# Fitting a nanobody to a bacterial globin

The target is a globin from the bacterial phylum Planctomycetota, possibly one domain of a larger protein. The site spans helices rich in aromatic and aliphatic side chains, neighbouring loops and the C-terminal tail.

Target sequence: MLPLGQSDSTPTATIFQRLGGAEPFWRIARAFYGRIDKHTDLRPMFPADLEEPIRNQAEFLMQYFGGPQDYSNRKGHPRLRMRHAPYKIGVAERNWWMDTMRLALEDAAIPEPERGEMIKYFEHVATFLINTD

Starting nanobody: QVQLQESGGGVVGPGGSLRLACAFSGRTISGYVMAWFRQTPGEERDFVAAISKSGSRTSYGDFVEGRFTITRDNAKNTVNLQMNFLKPEDTADYYCAALDTKRFSIEIDYWGQGTQVTVSS

Predicted structure:
């Protein structure tokens, strides 16, 4: 028996709700790009100003994991889309990206099981960053 | 007006099949990784499937269990999701998505409007 006498059914909660809102996603994005900023091999593949990439990633991850629709609402404006010359992205670069993200999740203190669930998604999508078929 | 347009959703009995299609309005799919996601009300979007620009790599969410097949036809500017052996648990809105790999990021560049799939007995 629960010591607090709780009778409520456990609702299905999104990762956004389970992490307590938006702040953890900003921590992830800042940690990720903080590490990118110092990564000798990856840094040249990213724009000089990392603030827009940080915002894009935080808002995208919030939305994907059950949070507000801010990313979709904002992304409809063409001027907010980044463009830069194609870089060769192979397996090594994909693996560096995934390693950086794993470390960012740790830096942001993302708990289990949420961290593992997020990593599972990242594993699926990171392979599609490879552009050297 | 650049957007993704889904079609092929509908109502089907358990064990049935549906074929979803997605097309880019005003743009070719050839430069994009194409993907399908699904969502039930109040839930996160679930990854369903993705296919690389050339079609050489595909990936599926675990719940697919070999029942769905993503394909693309760059000449016809379409991506399809063949869904077989449908279960009530597959009831959801299905969204097409496009990712431009010119940016080293996983943020989706375009989302479709969604097409409803309902599997009911």
């Amino acid at each position: 028996m629960l010591p607090l006498g709780q009778s409520d059914s456990t609702p299905t909660a999104t990762i956004f709700q389970r992490l307590g809102g938006a702040e953890p996603f900003w921590r992830i994005a800042r940690a990720f790009y903080g590490r990118i900023d110092k990564h000798t091999d990856l840094r040249p593949m990213f724009p000089a100003d990392l603030e827009e990439p940080i915002r894009n990633q935080a808002e995208f991850l919030m939305q994907y994991f059950g949070g507000p629709q801010d990313y979709s609402n904002r992304k409809g404006h063409p001027r907010l889309r980044m463009r830069h010359a194609p870089y060769k992205i192979g397996v090594a670069e994909r693996n560096w990206w995934m390693d950086t993200m794993r470390l960012a999740l740790e830096d942001a203190a993302i708990p289990e099981p949420e961290r593992g669930e997020m990593i599972k998604y990242f594993e699926h999508v990171a392979t599609f960053l490879i552009n050297t078929d | 007006q650049v957007q993704l347009q889904e079609s092929g959703g509908g109502v089907v009995g358990p064990g049935g099949s549906l074929r979803l299609a997605c097309a880019f309005s005003g743009r070719t799919i050839s430069g994009y990784v194409m993907a399908w996601f699904r969502q039930t009300p109040g839930e996160e979007r679930d990854f369903v499937a993705a296919i690389s620009k050339s079609g050489s790599r595909t990936s599926y969410g675990d719940f697919v269990e070999g029942r769905f097949t993503i394909t693309r036809d760059n000449a016809k500017n379409t991506v399809n999701l063949q869904m077989n052996f449908l279960k009530p648990e597959d009831t959801a809105d299905y969204y097409c998505a496009a990712l431009d790999t010119k940016r080293f990021s996983i943020e989706i560049d375009y989302w479709g409007q969604g097409t409803q799939v309902t599997v009911s007995s």

Every structure and binding outcome here is a prediction, with no experimental measurement behind it. Each mutant is built from the incumbent, the best design so far, and compared with it. Numbering runs sequentially along each chain and follows no antibody scheme.

## 1. What does Ser54Gly do at the target's tail?

Ser54, in the binder's CDR2 loop, hydrogen-bonds to the target's last residue, Asp133. The mutant is level by the score and is not kept. Gly54 bonds to Asp133 through its backbone, which may make up for the missing hydroxyl.

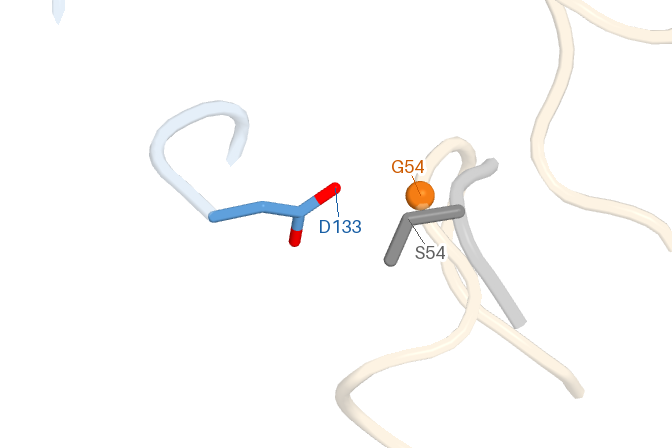
Ser54Gly beside target Asp133, with the old side chain in gray, the new residue in orange and the target in blue. Each close-up shows one of several predicted models, with close polar atoms joined by dashes; some don't hold up in repeat predictions, and the text doesn't count them.

## 2. Does Lys102Arg matter?

Lys102, in the binder's CDR3, only grazes target Arg83, His84, Ala85 and Pro86. Predicted binding hardly moves, so the incumbent stays. Arg102 finds no lasting partner and binder Arg103 leaves target Met82, suggesting that these contacts contribute little.

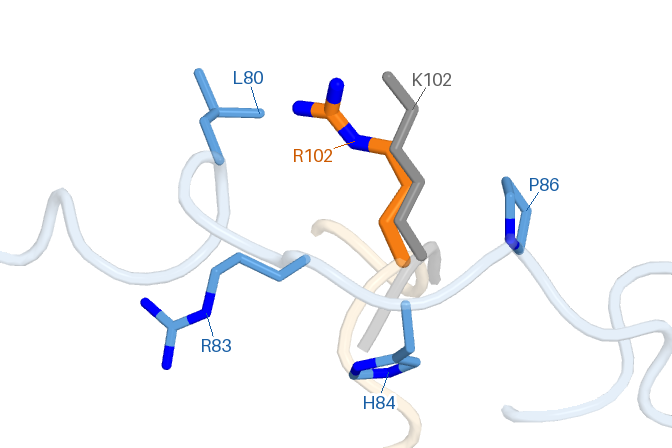
Lys102Arg with target Leu80, Arg83, His84 and Pro86.

## 3. How does Ser52Phe + Phe104Trp fare?

Binder Ser52 brushes target Asp133, while Phe104 fills a largely hydrophobic target pocket of Leu42, Met45, Phe46, Ile89, Glu93, Trp97 and Leu129. This mutant underperforms in silico.

Phe52 meets target Phe128, but Trp104 loses Leu42 and Glu93, and binder Phe37 parts from target Tyr64. The larger indole may fit the pocket poorly, though either substitution could be responsible.

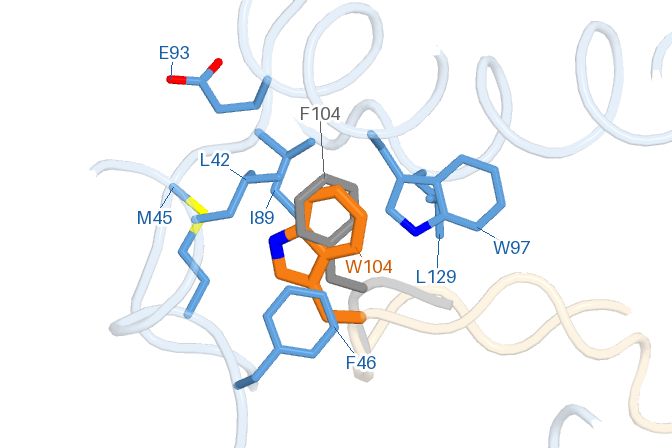
Phe104Trp among target residues including Leu42, Phe46, Glu93 and Trp97.

## 4. What comes of Arg103Tyr + Glu107Val?

In CDR3, Arg103 rests on target Met82, and Glu107 lies against target Asn56, Gln57, Phe60 and Tyr71. The predicted effect is negative.

Tyr103 meets target Arg83 instead, and Val107 retains only the aromatic partners. Valine may be too short and nonpolar for Asn56 and Gln57, although its effect is not isolated.

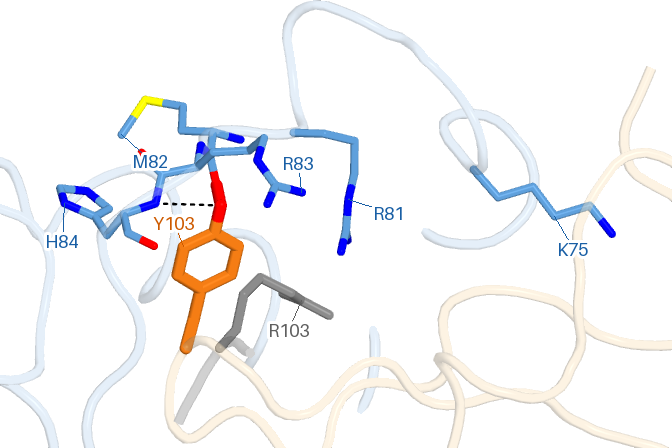
Arg103Tyr near target Lys75, Arg81, Met82, Arg83 and His84.

## 5. What happens with Val33Ala + Phe104Leu?

Val33, in CDR1, touches target Phe128, and binder Phe104 occupies the pocket. The pair is predicted to strengthen binding, and this mutant becomes the incumbent.

Ala33 still touches Phe128, while Leu104 reaches only target Phe46, Ile89, Trp97 and Leu129. The backbone of binder Thr101 gains a hydrogen bond to target Asn131. Less bulk may let the loops settle closer, but neither substitution can take the credit alone.

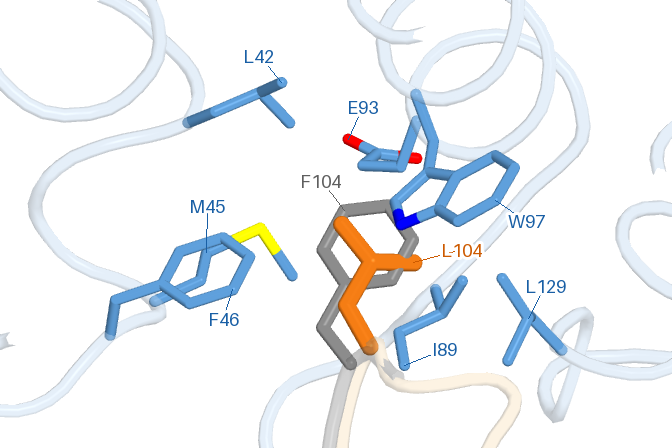
Phe104Leu among target residues including Phe46, Ile89, Trp97 and Leu129.

## 6. How does Ser54Gly behave in this background?

Binder Ser54 still hydrogen-bonds to target Asp133. The predicted effect is neutral, and serine stays. A backbone bond from glycine again appears to compensate, while binder Arg45 loses its backbone bond to target Tyr64.

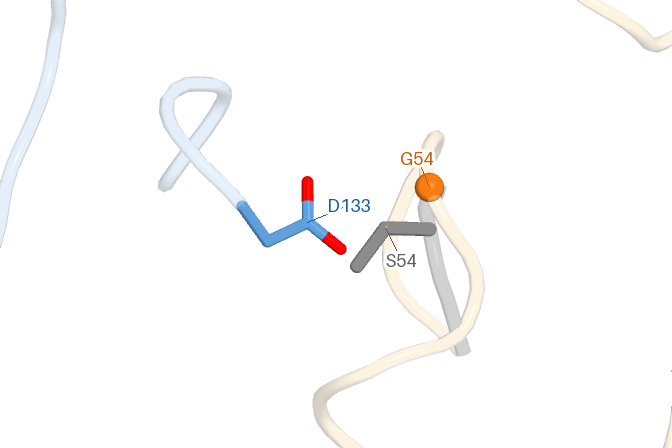
Ser54Gly next to target Asp133.

## 7. Where does Ala33Met + Ser54Tyr lead?

Binder Ala33 sits against target Phe128, and Ser54 bonds to target Asp133. The mutant is inferior by the score.

Met33 keeps the Phe128 contact, whereas Tyr54 leans on Asp133 without a hydrogen bond. That lost bond, or crowding by either larger side chain, could explain the result.

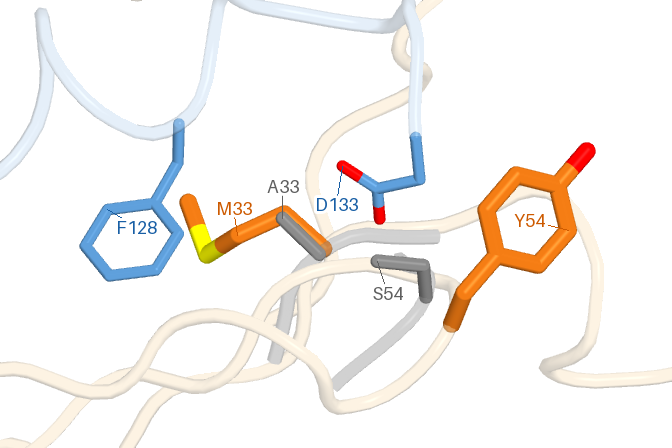
Ala33Met + Ser54Tyr with target Phe128 and Asp133.

## 8. What does Arg57Ser change?

In the incumbent, Arg57 of CDR2 lies along target Thr127 and Ile130. With serine there, the nanobody is predicted to bind more weakly. Ser57 scarcely reaches either residue, and the binder shifts on the target. Arginine's long side chain probably supplies packing that a short one cannot.

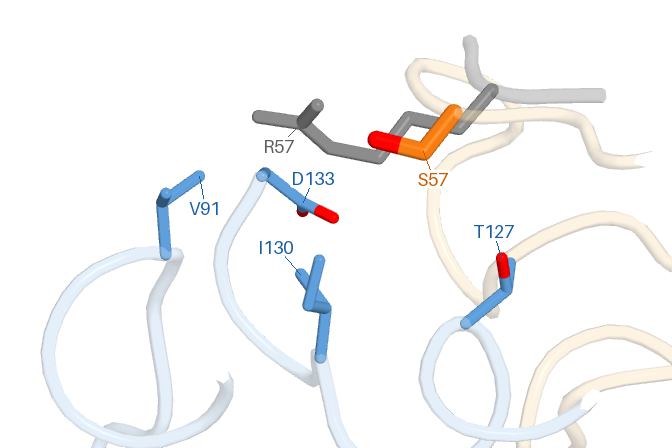
Arg57Ser near target Val91, Thr127, Ile130 and Asp133.

## 9. And what about Arg57Pro?

Proline now replaces the same arginine beside target Thr127 and Ile130. The substitution is predicted to weaken binding. Pro57 only skims target Thr127 and Phe128, and binder Ser56 loses a hydrogen bond to target Asp133. Short reach is again a likely cause, perhaps compounded by proline's constrained backbone.

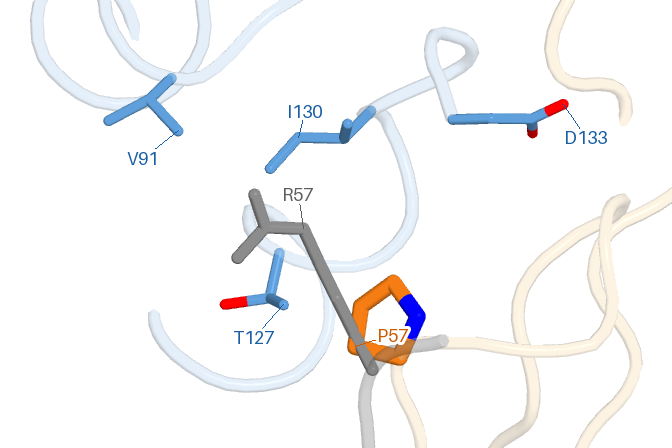
Arg57Pro with target Val91, Thr127, Ile130 and Asp133.

## 10. How does Leu104Phe + Ser105Thr compare?

Binder Leu104 sits in the pocket, and Ser105 lightly touches target Leu129. The mutant roughly ties with the incumbent in silico and is set aside.

Phe104 regains target Leu42, Met45 and Glu93, while Thr105 grazes target Tyr33 and Leu129. The contacts do not explain why a fuller pocket brings no gain; the substitutions may offset each other.

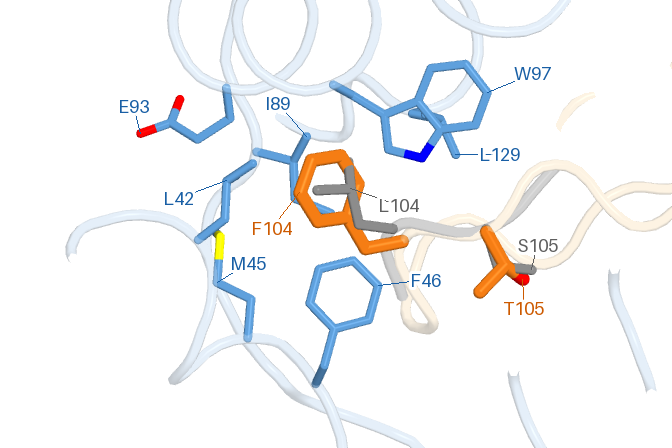
Leu104Phe + Ser105Thr with target residues including Leu42, Met45, Glu93 and Leu129.

## 11. What follows from Ile51Pro + Arg57Gly?

Binder Ile51 makes glancing contact with target Phe128, and Arg57 rests on target Thr127 and Ile130. The predicted effect is strongly negative.

Neither new residue holds a contact. The binder also loses the Ser56 bond to target Asp133, Ser59 packing against target Phe128 and the Asp62 salt bridge to target Lys120. Although some packing appears elsewhere, such scattered losses suggest that proline and glycine together disturb the shape of CDR2.

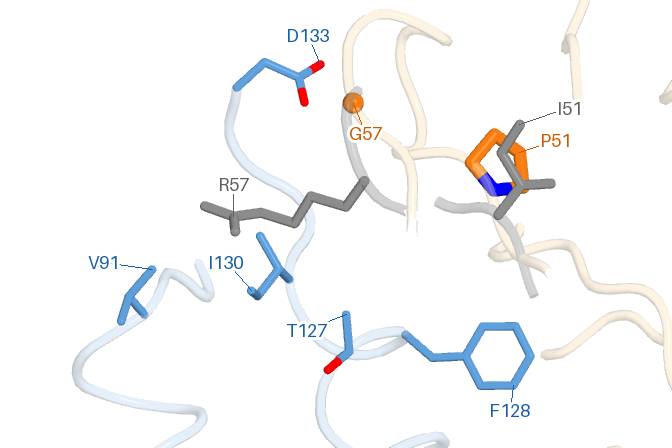
Ile51Pro + Arg57Gly near target Thr127, Phe128, Ile130 and Asp133.

## 12. What does Lys102Arg do in this incumbent?

Binder Lys102 now rests against target Pro86. Predicted binding is essentially unchanged, so lysine remains. Arg102 makes the same contact, and either long, positive side chain seems to serve.

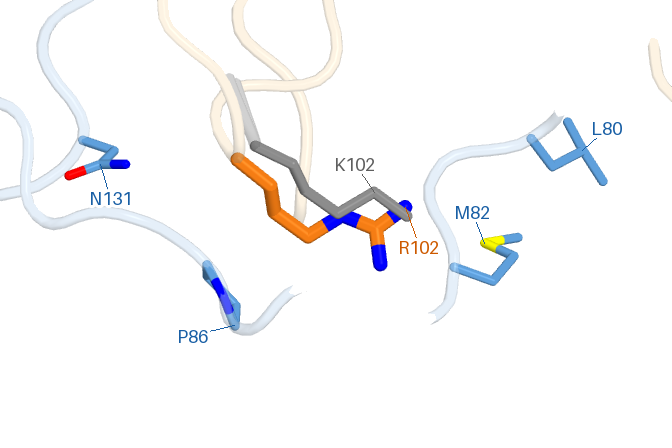
Lys102Arg with target Leu80, Met82, Pro86 and Asn131.

## 13. How does Lys102Val + Leu104Arg turn out?

Binder Lys102 contacts target Pro86, and Leu104 nestles among target Phe46, Ile89, Trp97 and Leu129. The mutant is predicted to bind far more weakly.

Val102 hardly reaches Pro86. Arg104 gives up Ile89, Trp97 and Leu129, lying against target Met45, Phe46 and Tyr87 and bonding to the Met45 backbone. The hydrophobic pocket probably excludes the charge, though Val102 may share the blame.

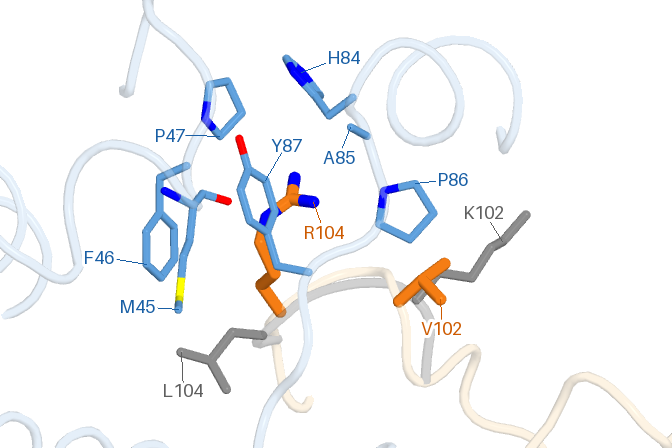
Lys102Val + Leu104Arg near target Met45, Phe46, Pro86 and Tyr87.

## 14. What is the effect of Ser105Pro + Asp109His?

Binder Ser105 just brushes target Leu129, and Asp109 has no stable partner in the incumbent. The mutant underperforms by a wide margin in silico.

It cannot be placed reliably on the target, so there are no new contacts to interpret. Proline may distort CDR3 right beside the pocket residue, or Asp109 may help organize the loop.

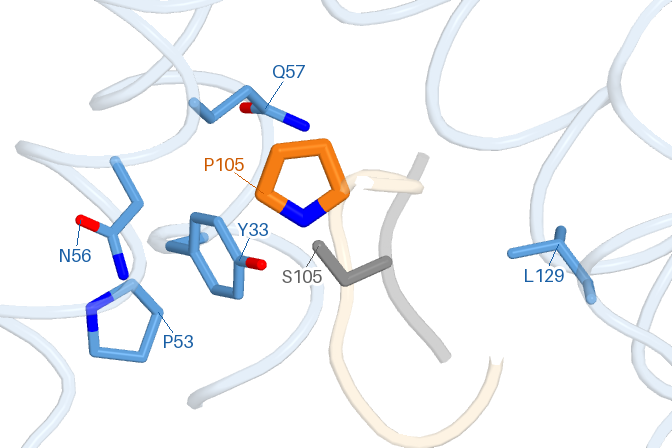
Ser105Pro with target Tyr33, Pro53, Asn56, Gln57 and Leu129.

## 15. What does Ser54Gly + Leu99Val bring?

Binder Ser54 bonds to target Asp133, and Leu99 of CDR3 touches target Phe128. The mutant is superior by the score and takes over as incumbent.

Gly54 bonds through its backbone, Val99 keeps Phe128, and the binder repositions. Its Ala35 meets Phe128 as Ser59 lets go, Lys53 reaches target Asn131, and the Ser56 backbone bonds to Asp133. Since Ser54Gly alone is neutral in this background, the gain likely depends on the smaller Val99, alone or together with glycine.

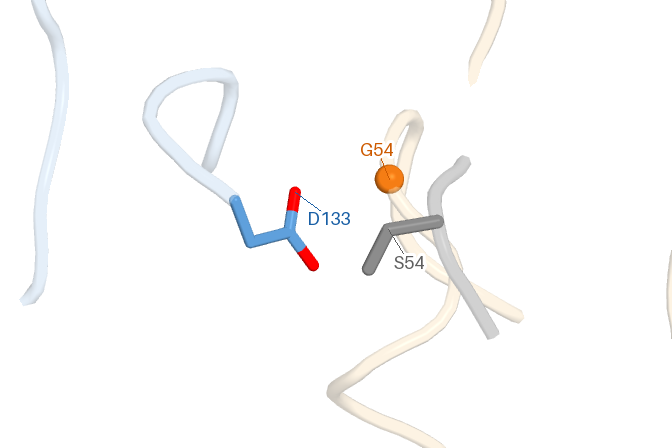
Ser54Gly alongside target Asp133.

## 16. What does Leu104Phe do by itself?

Binder Leu104 still touches target Phe46, Ile89, Trp97 and Leu129. The mutant is predicted to bind more tightly and becomes the incumbent.

Phe104 adds target Leu42, Met45 and Glu93, while binder Ser59 gains a hydrogen bond to target Thr127. The ring probably fills the pocket more completely. This hints that Ala33 drives the gain in mutant 5 and that Thr105 masks a benefit in mutant 10, although the backgrounds differ.

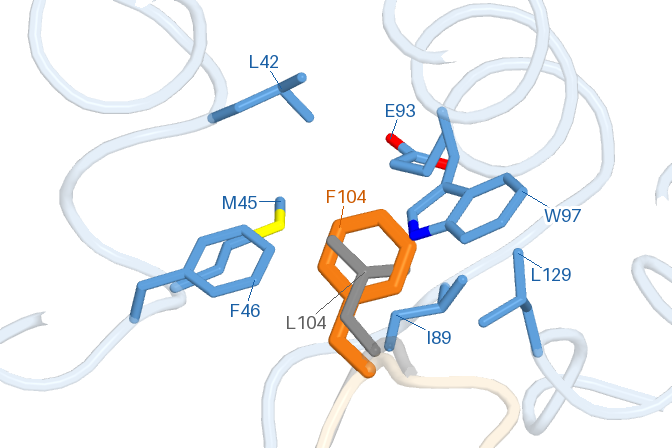
Leu104Phe among target Leu42, Met45, Phe46, Ile89, Glu93, Trp97 and Leu129.

## What does this globin want from a binder?

Mutant 16 is the best design overall, far superior to the start by the score and with a confidently predicted interface. It carries Val33Ala + Ser54Gly + Leu99Val, with the original Phe104 restored.

Final nanobody: QVQLQESGGGVVGPGGSLRLACAFSGRTISGYAMAWFRQTPGEERDFVAAISKGGSRTSYGDFVEGRFTITRDNAKNTVNLQMNFLKPEDTADYYCAAVDTKRFSIEIDYWGQGTQVTVSS

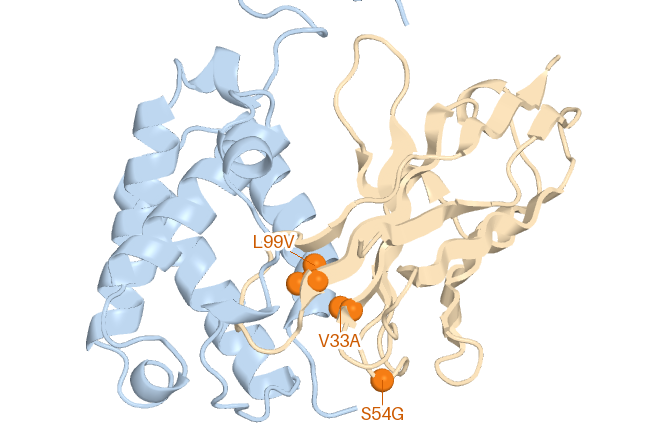
The final complex, with the target in pale blue, the binder in pale orange and side chains that differ from the start as orange spheres.

The predictions favor a hydrophobic CDR3 anchor, with phenylalanine at binder position 104 in the pocket and Ile106 against target Trp97, Phe122, Val125 and Leu129. Binder Glu107 and Ile108 cover target Phe60, while framework Phe37 and Phe47 extend the interface over target Tyr121 and His124.

Around target Phe128, they favor compact nonpolar side chains, such as binder Ala33 and Val99. At the tail, they favor serine or glycine at binder position 54 to hydrogen-bond with target Asp133, and the long Arg57 to reach target Ile130.

They disfavor shortening binder Arg57. On the less certain evidence of paired substitutions, they also argue against arginine or tryptophan at 104, bulk at 33 and 54, valine at 107, and proline at 51 or 105, where residues that hardly touch the target may still hold a binding loop in shape.